# Tuning a helical minibinder against a Bacteroides fragilis DUF4469 protein

The surface this binder covered was a set of strands and adjoining loops on the DUF4469 domain-containing protein of Bacteroides fragilis, mixing nonpolar side chains with threonines, histidines and charged residues. All structures and binding outcomes here came from computed predictions, with nothing measured.

Target: MIKEKVTPHIGLVTDLTTGQIDGKITPGGMVLVTGCNIKIENGNKPVCEAIQLSHQNGEVICIDPPFEMNEPHILKFKIPDSLPTGEYTLTIKTRFAGKDKRLLTQEQTLVYMLKLIREE

The 69-residue starting binder and first lead: QLAIIIARQIAEEIRYDYENEGSISEDTLEEFASSLRRFLREDFSEEDYNAGIKEFERVAKEVLRELNQ

Folding the sequences together gives this model.
């Protein structure tokens, strides 16, 4: 029986445009997610639902692959320009199981609260 | 400075990896460092790159010391 690794963990989400680390993100900008076991892997299933932004109004946007970086400790991807401002939940779904190149039997889900803000 | 902040954050994630395994291999430590180098190489000056690597090494050593005792 394969022992499960620690569940994926998001340590910090950084807006690479402004340098802010407090969850404030610029639409159209580049975002860096640092953590553990956050590499997107889902075998044969589409990865287009693996990173999602859910607006407080109920609208859900998927972040399209390929991602700028997709590694066990770093995700780097662009936020679409068109997104309305407001509060969002970032959802990351992955079956990454570490160096063994196996997939977890159950997809793991991480959530992180963001606020999308446009600077004047 | 952003390079230092990200370097520190990546080094701190060593704690979570250690909690699952009770130890951490040199290969895993190198994976953390390599990810940081790849991130820093594209968007940062040589000065900021070097500062980030130095900060990662400092924090990683401190984290490992704390975990070992």
């Amino acid at each position: 029986m394969i022992k499960e690794k620690v569940t994926p963990h998001i340590g910090l989400v950084t807006d690479l445009t402004t340098g802010q680390i407090d969850g404030k993100i610029t639409p159209g900008g580049m975002v860096l997610v640092t953590g553990c076991n956050i590499k997107i892997e889902n075998g044969n299933k589409p990865v287009c639902e693996a990173i999602q932004l859910s607006h407080q109004n109920g609208e859900v946007i998927c972040i399209d692959p390929p991602f700028e970086m997709n590694e066990p400790h770093i995700l780097k991807f662009k936020i679409p320009d068109s997104l309305p401002t407001g509060e969002y939940t970032l959802t990351i779904k992955t079956r990454f199981a570490g160096k063994d190149k196996r997939l977890l039997t159950q997809e793991q889900t991480l959530v992180y609260m963001l606020k999308l803000i446009r600077e004047e | 400075q952003l390079a230092i902040i990200i370097a520190r954050q990546i080094a701190e994630e060593i704690r979570y990896d250690y909690e699952n395994e009770g130890s951490i291999s040199e290969d895993t430590l190198e994976e953390f460092a390599s990810s940081l180098r790849r991130f820093l190489r594209e968007d940062f000056s040589e000065e900021d790159y070097n500062a980030g690597i130095k900060e990662f090494e400092r924090v990683a050593k401190e984290v490992l010391r704390e975990l070992n005792q």

Changes always refer to the binder.

## Round 1: I6L and E13I

Ile6 rested on target Thr14 and Leu32, while Glu13 hydrogen-bonded to target His9 and touched Gly35 and Cys36. Introduced into the starting design, the pair produced a large predicted loss in binding. The Thr14 contact and His9 bond disappeared, and either could have mattered.

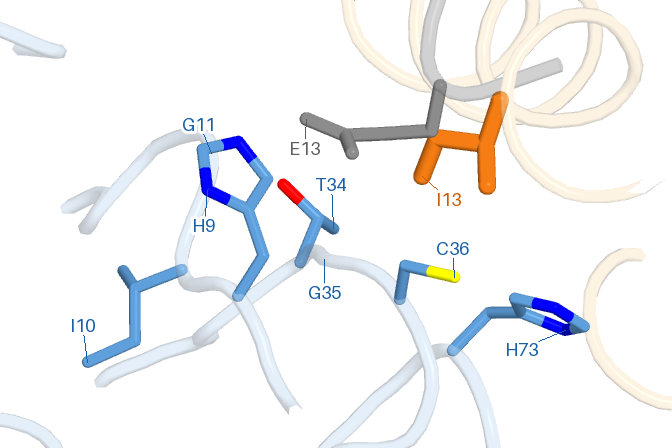
E13I near target His9, Gly35 and Cys36, with the old side chain gray, the new one orange and target residues blue. In every panel, a dashed line is a polar contact in that particular model; the text follows the consensus of the predictions, so the two can differ.

## Round 2: L2Q, I6V and D43N

Leu2 grazed target Leu16, Ile6 met target Thr14 and Leu32, and Asp43 formed a salt bridge with target Lys76. Once these changes were in, predicted affinity was lower. The shorter Val6 lost Thr14 and Asn43 made only a hydrogen bond, both possible costs.

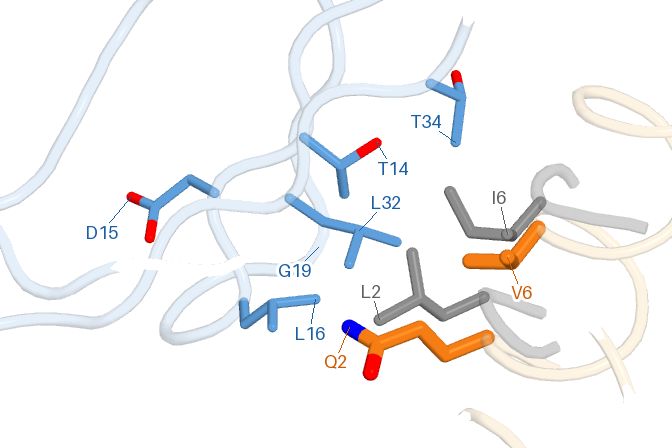
I6V and L2Q beside target Thr14, Leu16 and Leu32.

## Round 3: E13W

Glu13, in the first helix, bridged target His9, Gly35 and Cys36. Tryptophan there greatly destabilized the modelled complex. It touched those residues and Gly11, but the His9 bond vanished and binder Ser35 left target Ile74. The ring was probably too bulky.

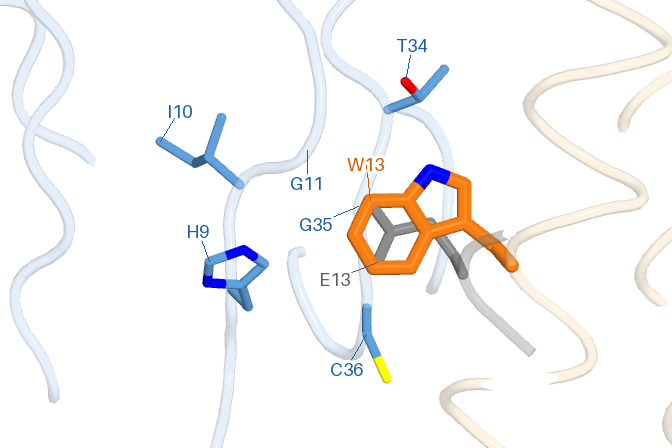
E13W against target His9, Gly11, Gly35 and Cys36.

## Round 4: E13L and R38K

Glu13 bonded to target His9, and Arg38, in the second helix, paired with target Glu71. The binder bearing both changes was predicted to outperform the current lead, and replaced it. Leu13 covered target Thr34, Gly35 and Cys36, Lys38 kept the salt bridge, and binder Gln9 gained hydrogen bonds to target Thr14 and Thr34. The first helix may have seated better.

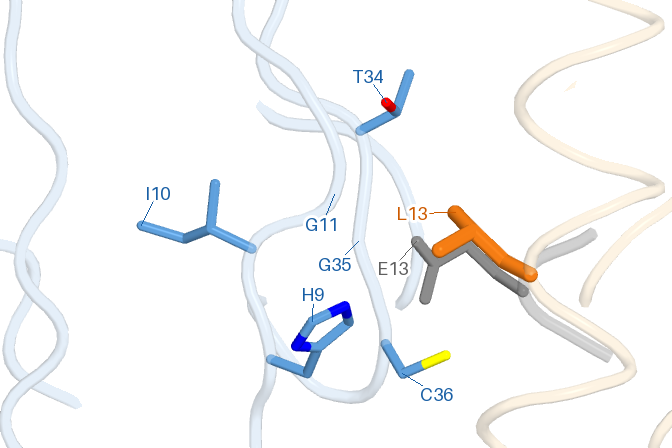
E13L beside target Thr34, Gly35 and Cys36.

## Round 5: L13E

Leu13 lay across target Thr34, Gly35 and Cys36. Put back into the current lead, glutamate produced a predicted loss in binding. It regained the bond to target His9 but gave up Thr34 and Cys36. With Lys38 still present, this isolated leucine's benefit, probably from nonpolar packing.

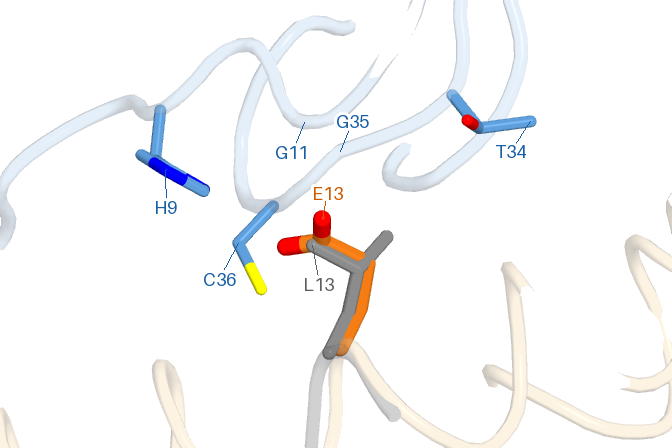
L13E near target His9, Thr34 and Gly35.

## Round 6: S35D

Ser35, in the second helix, touched target His73 and Ile74. With aspartate in place, predicted affinity was higher, and the change was kept. Asp35 hydrogen-bonded to both the backbone and side chain of His73, apparently outweighing repulsion from nearby target Glu71.

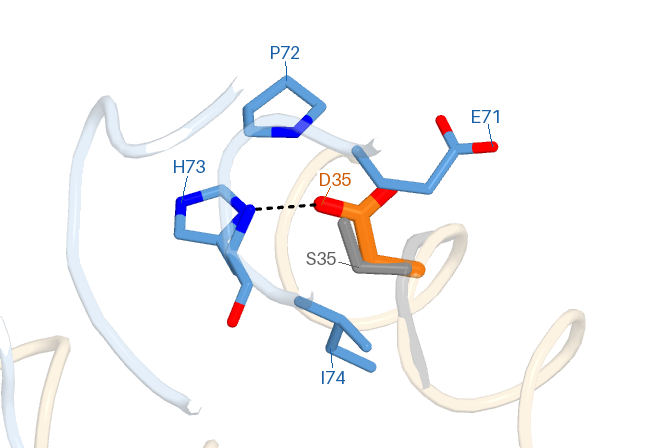
S35D among target Glu71, His73 and Ile74.

## Round 7: D35L

Asp35 held the target's His73 loop. Swapping it for leucine strongly destabilized the modelled complex. Leu35 touched only target Glu71, and the binder shifted, likely because a hydrocarbon side chain could not replace the anchoring hydrogen bonds.

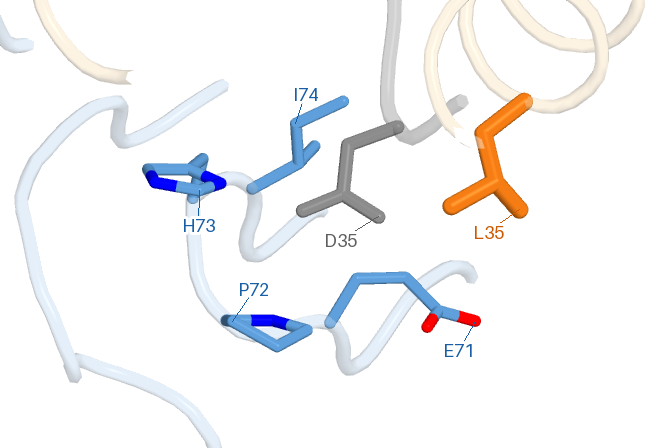
D35L near target Glu71 and His73.

## Round 8: I5S and D43N

Ile5 brushed target Ile21, and Asp43, in a loop, paired with target Lys76. The binder bearing both changes was predicted to perform much like the current lead, which stayed. Ser5 remained marginal and Asn43 hydrogen-bonded to Lys76, suggesting that the charge was dispensable.

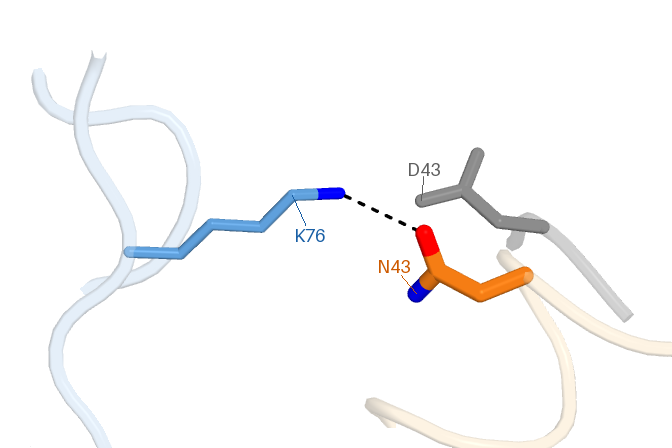
D43N opposite target Lys76.

## Round 9: F32I and D43N

Phe32 leaned on target Cys36 and His73, while Asp43 met target Lys76. Introduced together, the changes reduced predicted binding. Ile32 lost Cys36, and binder Gln9 lost its threonine bonds. Since D43N had seemed tolerated, the branched isoleucine was the likelier cause.

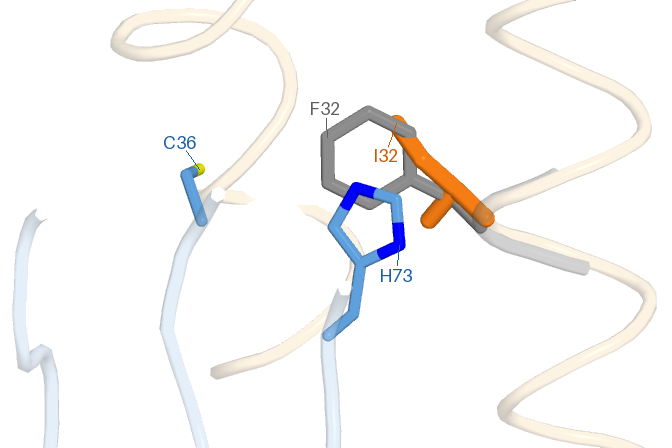
F32I beside target Cys36 and His73.

## Round 10: E21K and F32Y

Glu21 skimmed target Val6, and Phe32 touched target Cys36 and His73. Once both were replaced, predicted affinity was essentially unchanged, and neither change was kept. Lys21 found no steady partner and Tyr32 retained only His73, so losing Cys36 alone probably did not explain round 9.

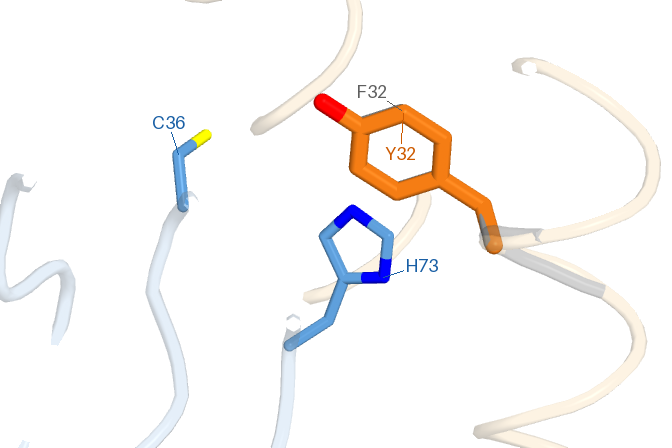
F32Y near target Cys36 and His73.

## Round 11: D17V, F32M and F39Y

Asp17 grazed target Cys36, Phe32 met target Cys36 and His73, and Phe39 covered target Leu16, Leu32, Met69 and Ile74. Together the changes stabilized the modelled complex, and all were carried forward. Val17 remained peripheral, Met32 kept His73, and Tyr39 kept Leu32 and Met69. Binder Leu13 traded target Thr34 for His73. These contacts did not explain the gain or single out one change.

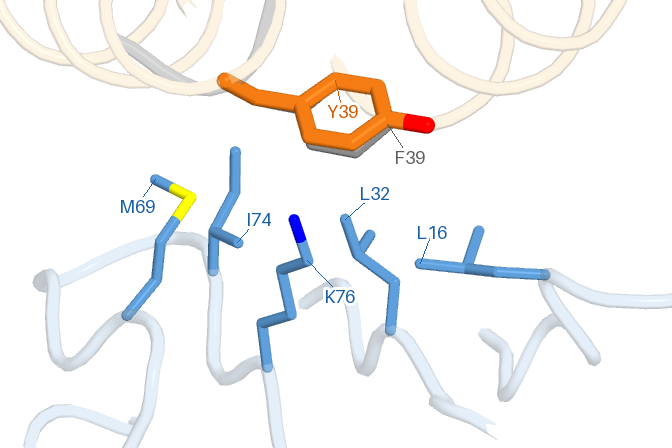
F39Y among target Leu16, Leu32, Met69 and Ile74.

## Round 12: L2A and E31A

Leu2 rested on target Leu16, and Glu31 against target Lys99. The binder bearing both alanines was predicted to underperform the current lead. Both contacts disappeared, presumably beyond a methyl group's reach, though their separate costs were unresolved.

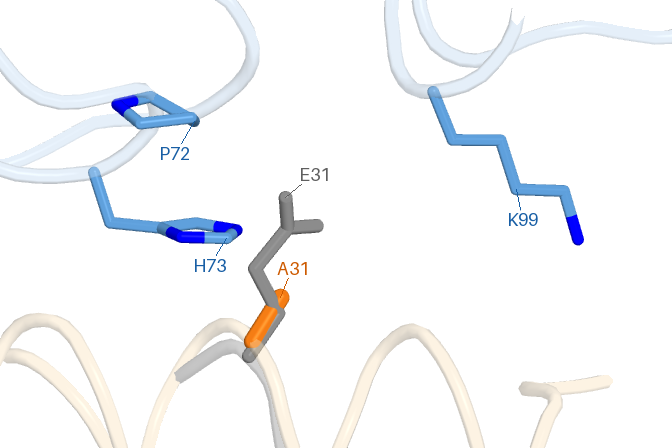
E31A near target His73 and Lys99.

## Round 13: D35I

Asp35 still bonded to target His73. Introduced into the current lead, isoleucine produced a large predicted loss in binding. It settled on target Met69 and Ile74 as the binder moved, and binder Ile6 left target Thr14 and Leu32. As in round 7, losing the polar anchor seemed responsible.

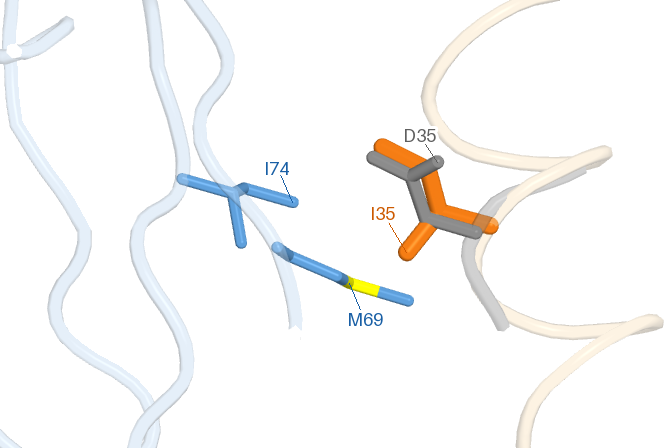
D35I near target Met69 and Ile74, with the old binder overlaid on the new pose.

## Round 14: Y39M

Tyr39 sat on target Leu32 and Met69. Once methionine was there, predicted affinity was lower. Met39 kept both and added Ile74, but binder Ile6 lost target Thr14. A rigid ring may have supported the interface better than a flexible chain.

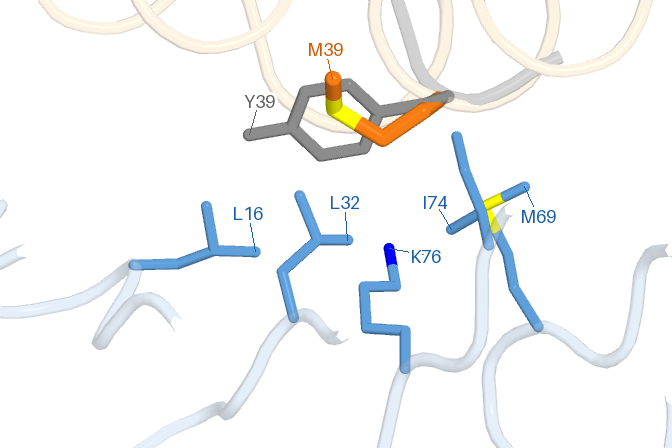
Y39M beside target Leu32, Met69 and Ile74.

## Round 15: L13H and E31S

Leu13 touched target Gly35, Cys36 and His73, while Glu31 met target Lys99. The pair destabilized the modelled complex. His13 exchanged His73 for Thr34, which binder Ile10 no longer touched, and Ser31 lost Lys99. Either the polar ring or the shortened side chain could have been responsible.

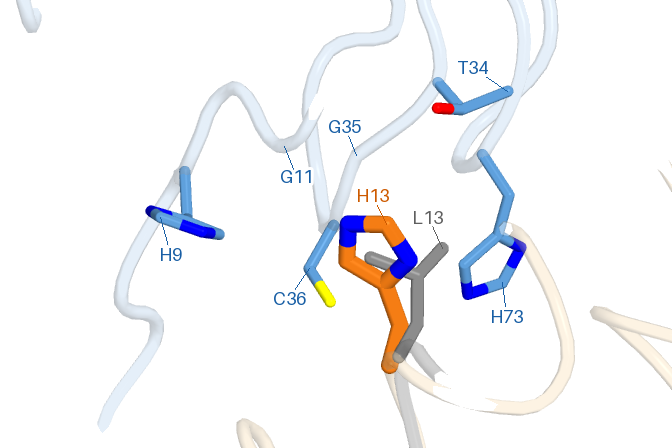
L13H near target Thr34, Gly35, Cys36 and His73.

## Round 16: E21Y

Glu21 lay against target Lys5. The binder bearing tyrosine was predicted to perform about like the current lead, which stayed. Tyr21 hydrogen-bonded to the backbone of target Lys5, Val6 and Thr7, but such edge bonds may merely have replaced bonds to water.

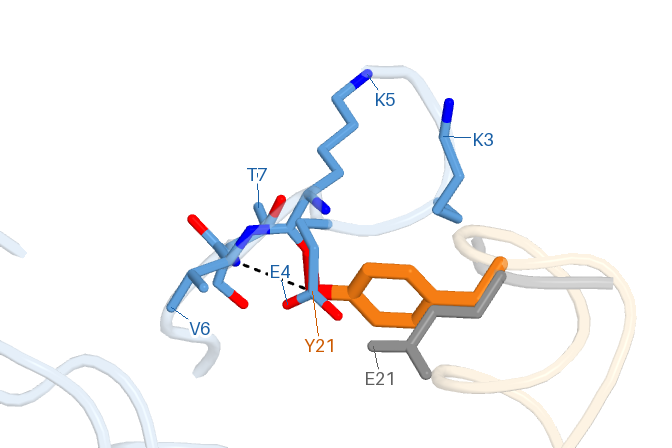
E21Y alongside target Lys5, Val6 and Thr7.

## What this target wants

The best design came from round 11 and carried E13L, D17V, F32M, S35D, R38K and F39Y. Its predicted binding was far better than the start's, with a confidently modelled interface.

Final sequence: QLAIIIARQIAELIRYVYENEGSISEDTLEEMASDLRKYLREDFSEEDYNAGIKEFERVAKEVLRELNQ

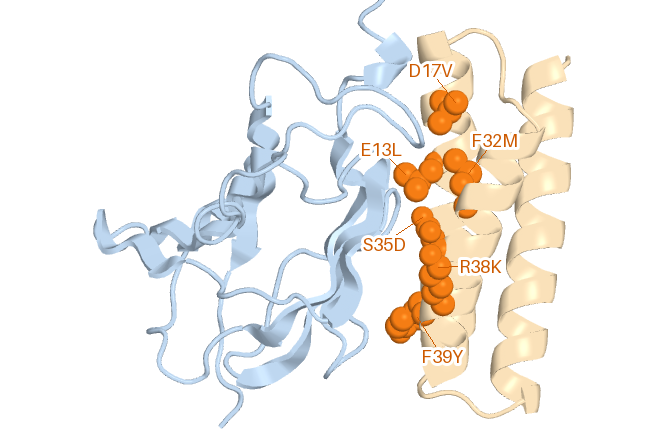
The final complex, with the target pale blue, the binder pale orange and side chains differing from the start as orange spheres.

The predictions most clearly favored aspartate at binder position 35, hydrogen-bonding to target His73, and leucine at 13, lying over target Gly35 and Cys36. At 39, they preferred tyrosine's ring to methionine against target Leu32 and Met69.

The favored design also laid nonpolar Leu2, Ile6 and Ile10 on the target, with Gln9 bonding to its threonines, Lys38 pairing with target Glu71 and Glu31 reaching target Lys99, though none was tested alone. Position 32 appeared to accept phenylalanine, tyrosine or methionine, while 5, 21 and 43 seemed forgiving.

Above all, the predictions argued against leucine or isoleucine at 35 and tryptophan at 13. With less certainty, because the changes came in groups, they also disfavored isoleucine or histidine at 13, isoleucine at 32, and shorter side chains at 2, 6 and 31.